Target, a class A sortase: MSPFIKESIIINLNKNKNFDLTAEQAEQNNAQKASFDFEAIQPPSILETIKASLDRESKAVIGRITISSVNLKLPILKGTTNQNLLYGATTMRPDQKMGEGNYPLAGHHMKRESLLFGPLLNIEKGDTVKITDFKKDYIYAVTSKQFISEMDTDVIQETKKKEITLITCDKAVRTEGRLAVKGKLIHVAVHR

Starting minibinder, 64 residues: SIEDRLLEAVKERYRRAYRRLKASLDPGSEEDQERLNNFYLVGLLEVEAAFAELRARAARRAAQ

Computed backbone of the complex, before any changes:
Amino acid sequence: MSPFIKESIIINLNKNKNFDLTAEQAEQNNAQKASFDFEAIQPPSILETIKASLDRESKAVIGRITISSVNLKLPILKGTTNQNLLYGATTMRPDQKMGEGNYPLAGHHMKRESLLFGPLLNIEKGDTVKITDFKKDYIYAVTSKQFISEMDTDVIQETKKKEITLITCDKAVRTEGRLAVKGKLIHVAVHR
Amino acid sequence: SIEDRLLEAVKERYRRAYRRLKASLDPGSEEDQERLNNFYLVGLLEVEAAFAELRARAARRAAQ
Repeated sequence: MSPFIKESIIINLNKNKNFDLTAEQAEQNNAQKASFDFEAIQPPSILETIKASLDRESKAVIGRITISSVNLKLPILKGTTNQNLLYGATTMRPDQKMGEGNYPLAGHHMKRESLLFGPLLNIEKGDTVKITDFKKDYIYAVTSKQFISEMDTDVIQETKKKEITLITCDKAVRTEGRLAVKGKLIHVAVHR
Repeated sequence: SIEDRLLEAVKERYRRAYRRLKASLDPGSEEDQERLNNFYLVGLLEVEAAFAELRARAARRAAQ
């Protein structure tokens, strides 16, 4: 996650308390932003803030997605909300079930392309996508990778095919549209 | 079916609203592009919610 996005989360939390920042606090925030690579820095106060947020978000975690070919491993959270999208992949239909019909997941493409759904830019047809509800593993093979128009509202529509749809909420390339990756279910196994 | 027609009306309402919003915004503005991204995300969720509701109604009618 980029330092800019992390700072935006902290700023928004402060706005929700209806207090203005002091000049000193604003200066401290700016200094932290300029200095930090999020993955290289794990200070306890920042980690404690993230853990407190994750405690509330742990009630939304329903699974995990892994795509080893692009080093993607994320929690799956129930419901597409701004906060859930900052922490992982989100479900898009209340009735979607792993291994049944189309299973759509949304995720962000961040400026730091190693985070969230950024690695999907490098996925290739035939790569495996594994999701789990911690009881079973559902393994899909990628069948398509396409950029879709903002007018295409059918990409996540339920079908009889057992497939997964991974869609970026942000344009993968600013002028072309959003990335949609589809895969077909090829194997179900007991989760270890 | 009436459910199919209602769903297409929801999709077309979204498409018109999206085009109108995009035409009013600056394509070079990052803030405006984030508004478009959020509008699209909300639109996807609303269309899918409408689809799920209409499928549930069709299933209940077929069971009667």

The target site combines hydrophobic side chains (L85, M92, I156, I167) with H108, C169 and R178. Around them lie target loops carrying F36 to P44, R93 to D95, and E150 and M151. All structures and binding effects described here are computed, and none is measured.

## Mutant 1: L45S+F51E

In the L45S+F51E mutant, predicted recognition of the target is far better than in the starting design, which has no reliable pose. Both mutations lie in binder helix 2. S45 rests against target T80 and M92 and hydrogen-bonds to the M92 backbone, while E51 only grazes target Q157. Two hydrophobic side chains turn polar together, so this comparison cannot divide the credit. The mutant becomes the reference.

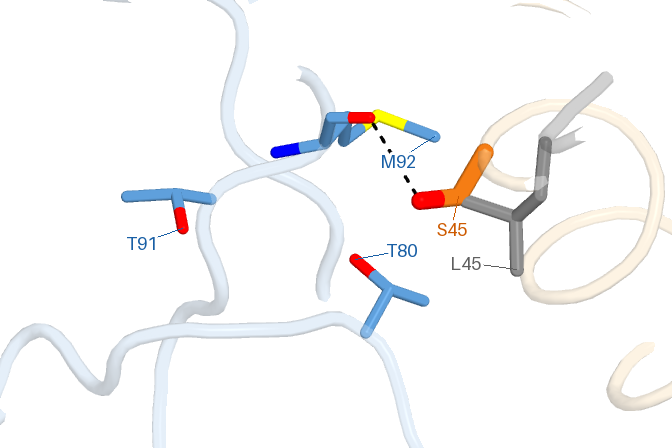
L45S beside target T80, T91 and M92, with the old side chain gray, the new one orange and target residues blue. Here and below, any dashes link polar atoms that lie close in one sampled model; the text goes by what most predictions agree on, which may be fewer bonds.

## Mutant 2: Y18W

Adding Y18W to the binder should make binding weaker. In helix 1, Y18 lies against target E150 and M151 and hydrogen-bonds to target R178. Tryptophan keeps the packing but loses that bond, and the salt bridge from binder K22 to target E150 also goes. A larger ring apparently cannot replace the tyrosine hydroxyl. The reference stands.

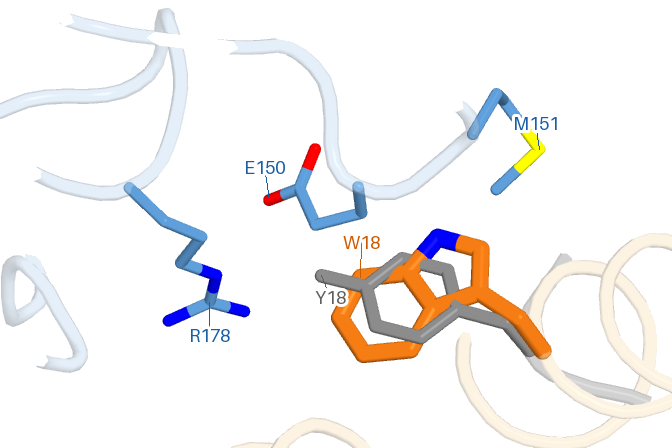
Y18W with target E150, M151 and R178.

## Mutant 3: Y18H

For the binder carrying Y18H, modelled association is disfavored relative to the reference. Histidine also stays against target E150 and M151 without bonding to R178. A smaller ring and a larger one now share the same loss, which suggests that the reach and hydroxyl of tyrosine matter. Y18 stays.

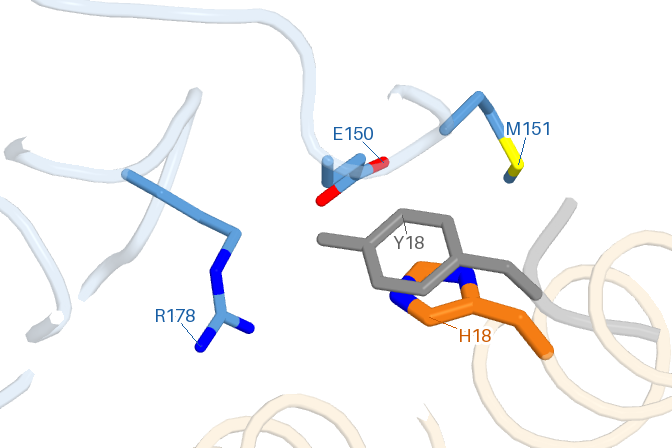
Y18H with target E150, M151 and R178.

## Mutant 4: R19V+L44K+E51L

For R19V+L44K+E51L, predicted affinity falls far below that of the reference, and no dependable pose emerges. In the reference, binder R19 contacts target M151, binder E51 skims target Q157, and binder L44 sits among target M92, T153 and I156. A lysine charge in that largely nonpolar patch is a plausible cause, though it is not tested alone. None of the mutations is kept.

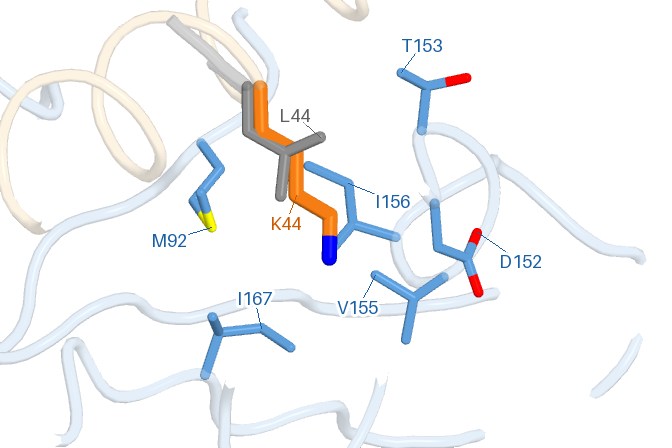
L44K laid onto the reference pose, among target residues including M92, T153, I156 and I167.

## Mutant 5: V42R

V42R is predicted to weaken binding greatly. V42, in helix 2, presses against target T80, whereas the arginine mutant cannot be placed on the target with confidence. A position suited to a short, branched side chain probably has little room for a long, charged one. The reference keeps valine.

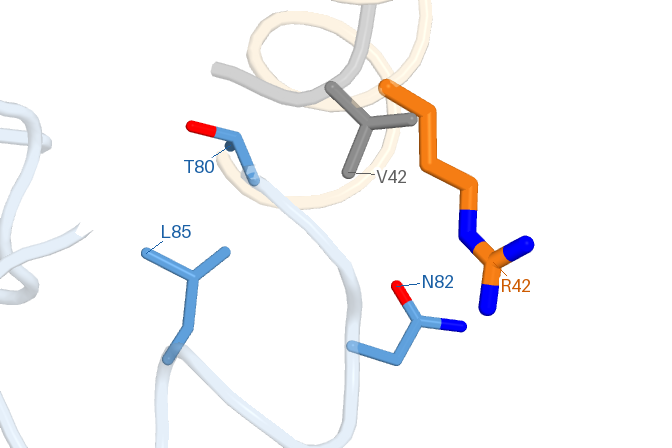
V42R laid onto the reference pose, near target T80, N82 and L85.

## Mutant 6: N38K

N38K is expected to yield a much looser binder. Binder N38, in helix 2, hydrogen-bonds to target N82 and H108; with lysine, the model finds no convincing pose. An amide can both donate and accept hydrogen bonds, while lysine only donates, and its length and positive charge may fit poorly near target K6. N38 is retained.

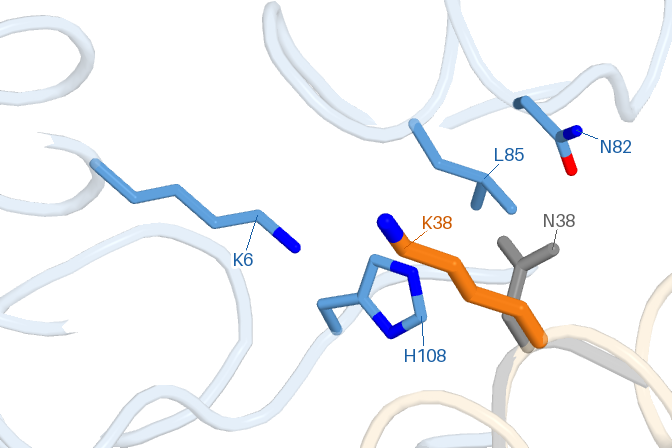
N38K laid onto the reference pose, near target K6, N82, L85 and H108.

## Mutant 7: E46R

In the E46R mutant, computed recognition of the target is better. E46, in helix 2, has no lasting partner, but arginine lies along target F36, D37, F38 and I41. Binder Y14 also gains contact with target F38 and gives up its hydrogen bond to the target E150 backbone. The benefit may come from the added packing or from removing a negative charge near target D37. This mutant is the new reference.

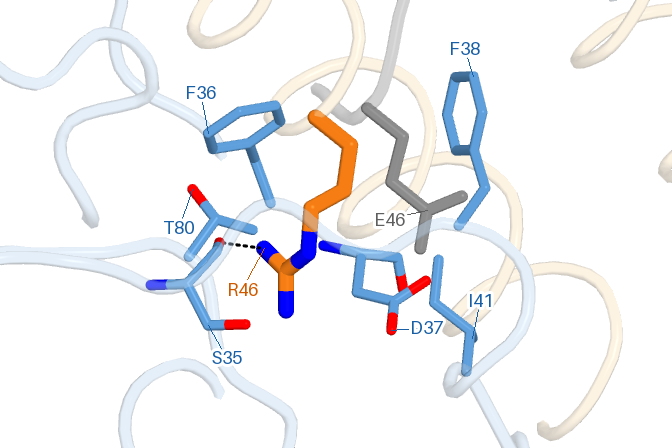
E46R with target residues including F36, D37, F38 and I41.

## Mutant 8: R13K+S29W+G43Q

Adding R13K+S29W+G43Q should make binding far weaker, and the pose becomes uncertain. In the reference, binder R13 forms a salt bridge with target E39, binder loop residue S29 has no persistent contact, and binder G43 brushes target F38 and I41. Glutamine may crowd that close approach, or lysine may bridge less well, but the effects cannot be separated. All three are dropped.

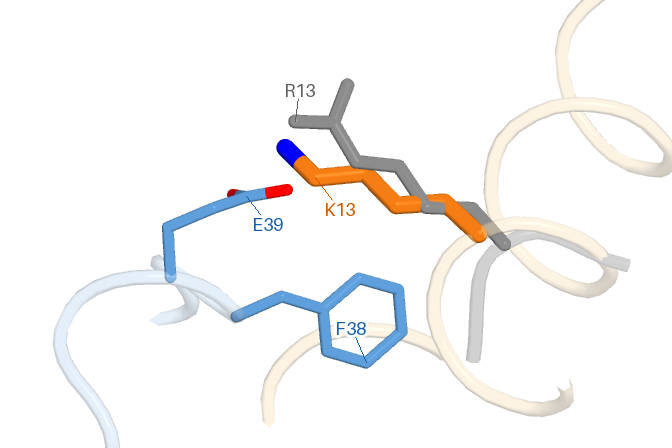
R13K laid onto the reference pose, beside target F38 and E39.

## Mutant 9: S45L

For the binder carrying S45L, predicted association is strongly disfavored relative to the reference. The restored leucine touches target F38 as well as T80 and M92, but loses the hydrogen bond to the M92 backbone, and the pose shifts. Although some new contacts form, binder Y18 loses its bond to target R178, and binder K22 its salt bridge to target E150. Leucine seems too bulky here, which suggests that L45S contributes to the outcome of mutant 1. S45 stays.

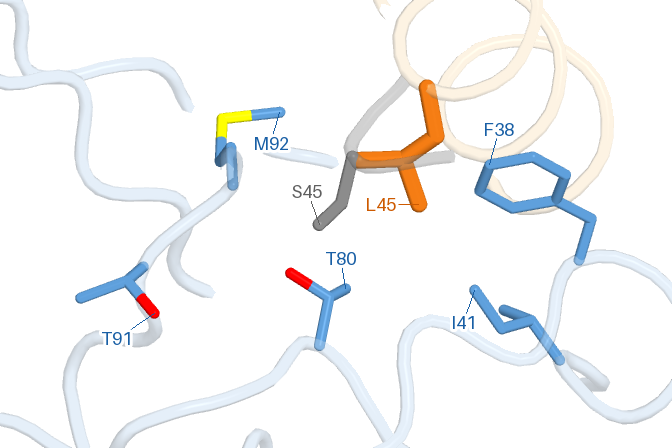
S45L with target F38, I41, T80, T91 and M92.

## Mutant 10: Y40D

For Y40D, computed affinity falls steeply relative to the reference. Y40, in helix 2, lies against target E150, I167 and R178, and with aspartate no trustworthy pose remains. Losing the ring's broad surface while placing an acid near target E150 likely outweighs any attraction to target R178. The reference keeps Y40.

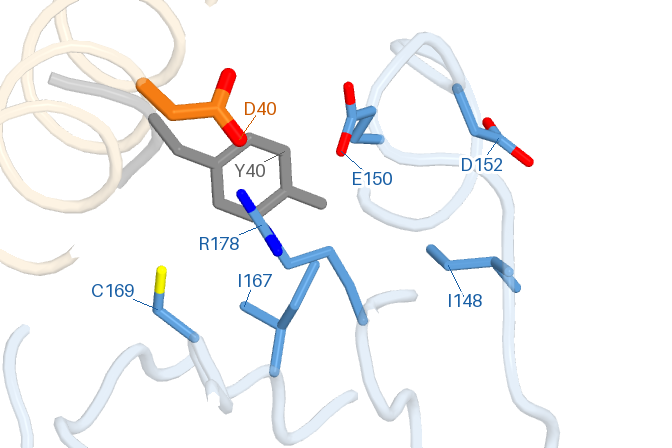
Y40D laid onto the reference pose, with target residues including E150, I167 and R178.

## Mutant 11: R46V+E48G+A52S

R46V+E48G+A52S is predicted to strengthen binding. All three sit in helix 2. V46 keeps only target F38 of the arginine's partners. G48 gives up glutamate's salt bridge to target R93 and just skims target M92, R93, P94 and I156. S52 keeps alanine's contact with target P94 and adds a hydrogen bond to target D95.

Elsewhere, binder Y14 regains its bond to the target E150 backbone, and binder L41 and E51 settle against target T168 and Q157, respectively. Binder K22 loses its salt bridge, and binder S45 its hydrogen bond. Smaller side chains may let the helix seat better, but no single mutation can be credited. All three enter the reference.

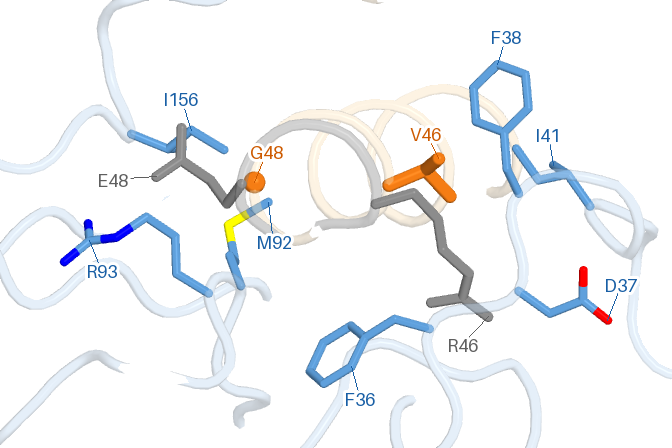
R46V and E48G with target residues including F38, M92, R93 and I156.

## Mutant 12: R15K+N37D+N38D

R15K+N37D+N38D yields a binder predicted to be roughly equivalent to the reference. K15 still touches target M151 but lacks arginine's hydrogen bonds to the M151 backbone and T153. D37 trades a hydrogen bond to target R178 for salt bridges with target R174 and R178. D38 exchanges bonds to target Q42 and N82 for one to H108 and a salt bridge with target K6. Acids appear tolerable beside these basic residues, with gains and losses perhaps cancelling. The reference is unchanged.

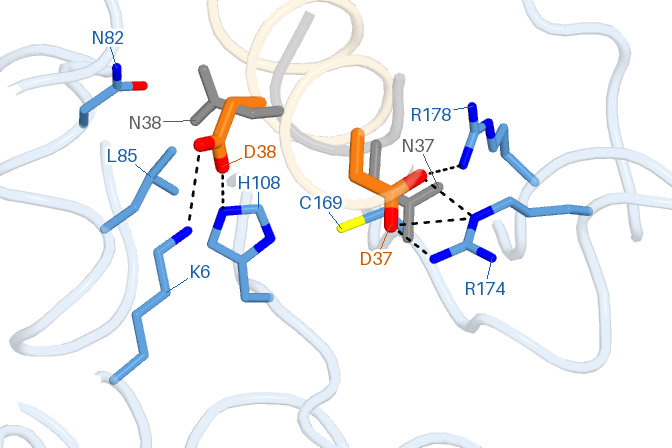
N38D and N37D with target residues including K6, H108, R174 and R178.

## Mutant 13: Y14N+G48Q+R55H

In the Y14N+G48Q+R55H mutant, modelled recognition is far poorer. N14 loses tyrosine's bond to the target E150 backbone and scarcely reaches target T153. Q48 adds a hydrogen bond to target R93 and packing against target I156, while position 55 stays marginal to target E158. Binder N37, Y40 and L41 each lose an interaction. Either the missing ring or renewed bulk at position 48 could unseat the binder. None is carried forward.

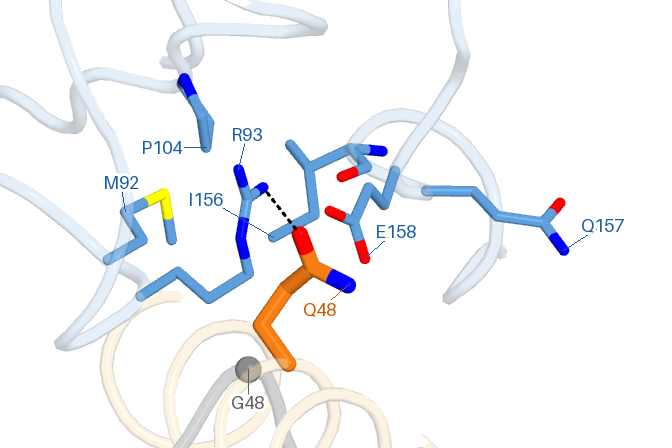
G48Q with target residues including M92, R93 and I156.

## Mutant 14: V46Q+S52A

Adding V46Q+S52A should leave binding about the same. Q46 loses valine's contact with target F38, and A52 stays against target P94 and D95 without serine's hydrogen bond. Binder S45 regains its bond to target M92. Neither lost interaction seems essential, which points indirectly to E48G as a contributor in mutant 11. The reference keeps V46 and S52.

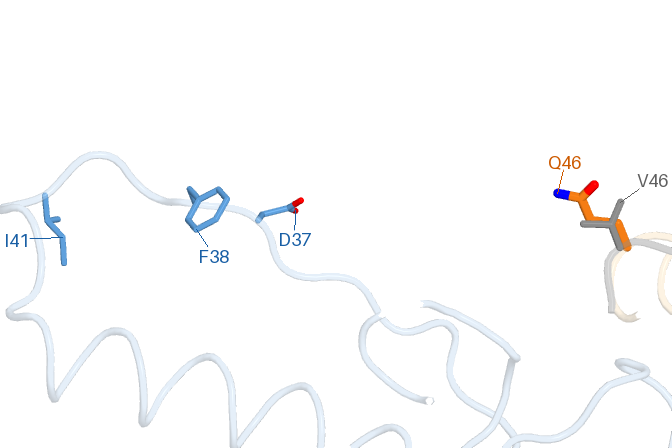
V46Q with target D37, F38 and I41.

## Mutant 15: A49Q

For the binder carrying A49Q, predicted association is on par with the reference. A49, in helix 2, touches target F36, whereas glutamine reaches target P94, and binder N38 picks up contact with target P43. The position seems to have room for a longer polar side chain without profiting from it. A49 stays.

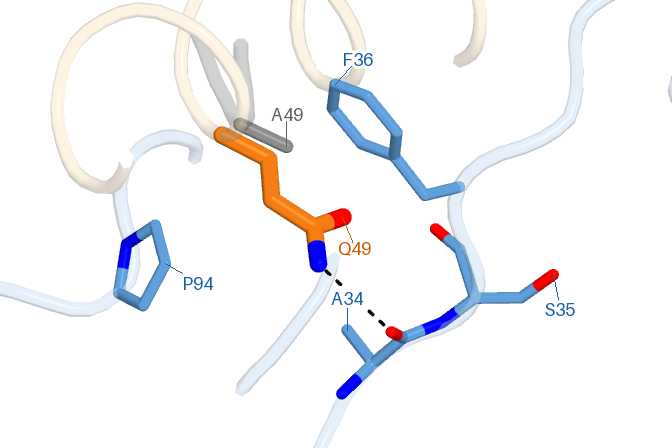
A49Q with target A34, S35, F36 and P94.

## Mutant 16: N38Q+Y40F+S45D

For N38Q+Y40F+S45D, expected affinity falls sharply relative to the reference. Q38 hydrogen-bonds to target N82 and H108 instead of Q42 and N82. F40 keeps tyrosine's partners and adds target C169, and D45 keeps serine's and bonds to the target T80 backbone. These local contacts do not explain the drop. Elsewhere, binder L41 loses target H108 and T168, and like charges approach: binder E8 and target D154, binder R55 and target R93. That suggests poorer overall seating, though the responsible mutation is unknown. The reference stands.

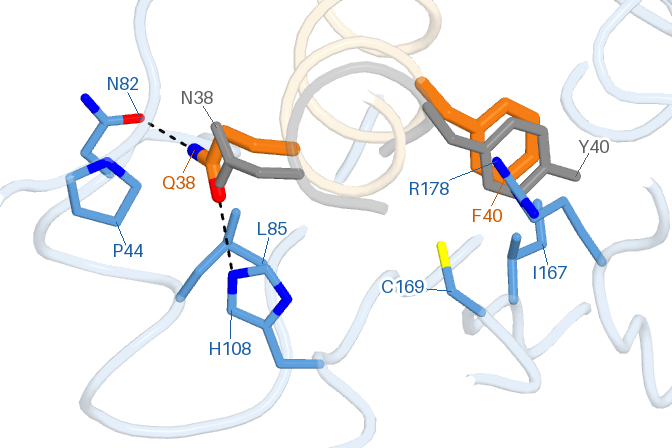
N38Q and Y40F with target residues including N82, H108, I167 and R178.

## The final design and what the target wants

The best design overall is mutant 11, which differs from the start by L45S+E46V+E48G+F51E+A52S. It is predicted to bind far better than the start, with a confidently modelled interface.

Final sequence: SIEDRLLEAVKERYRRAYRRLKASLDPGSEEDQERLNNFYLVGLSVVGAAESELRARAARRAAQ

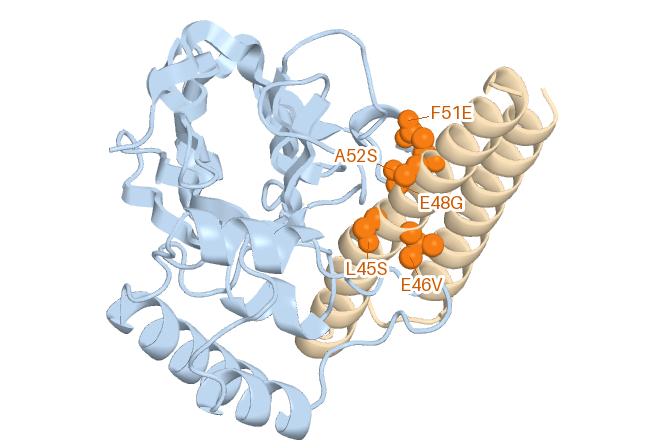
The whole final complex, with the target pale blue, the binder pale orange and side chains that differ from the start as orange spheres.

The predictions favor a binder with tyrosine at position 18, bonding to target R178, and an aromatic ring at 40 against target E150, I167 and R178. They also favor compact V42 and small S45, whose size seems to matter more than its hydrogen bond. Binder L41 and L44 cover the hydrophobic patches around target L85 and M92, and binder Y14 holds the target E150 backbone, although none of these is varied alone. Binder positions 37 and 38 suit asparagine, with aspartate tolerated in combination. Glycine at 48 has indirect support, while 46, 49 and 52 are more permissive, apart from glutamate at 46.

The predictions disfavor lysine at 38, aspartate at 40, arginine at 42, leucine at 45, tryptophan or histidine at 18 and, less certainly, a charge at 44. Added contacts appear useful only when the rest of the interface stays seated.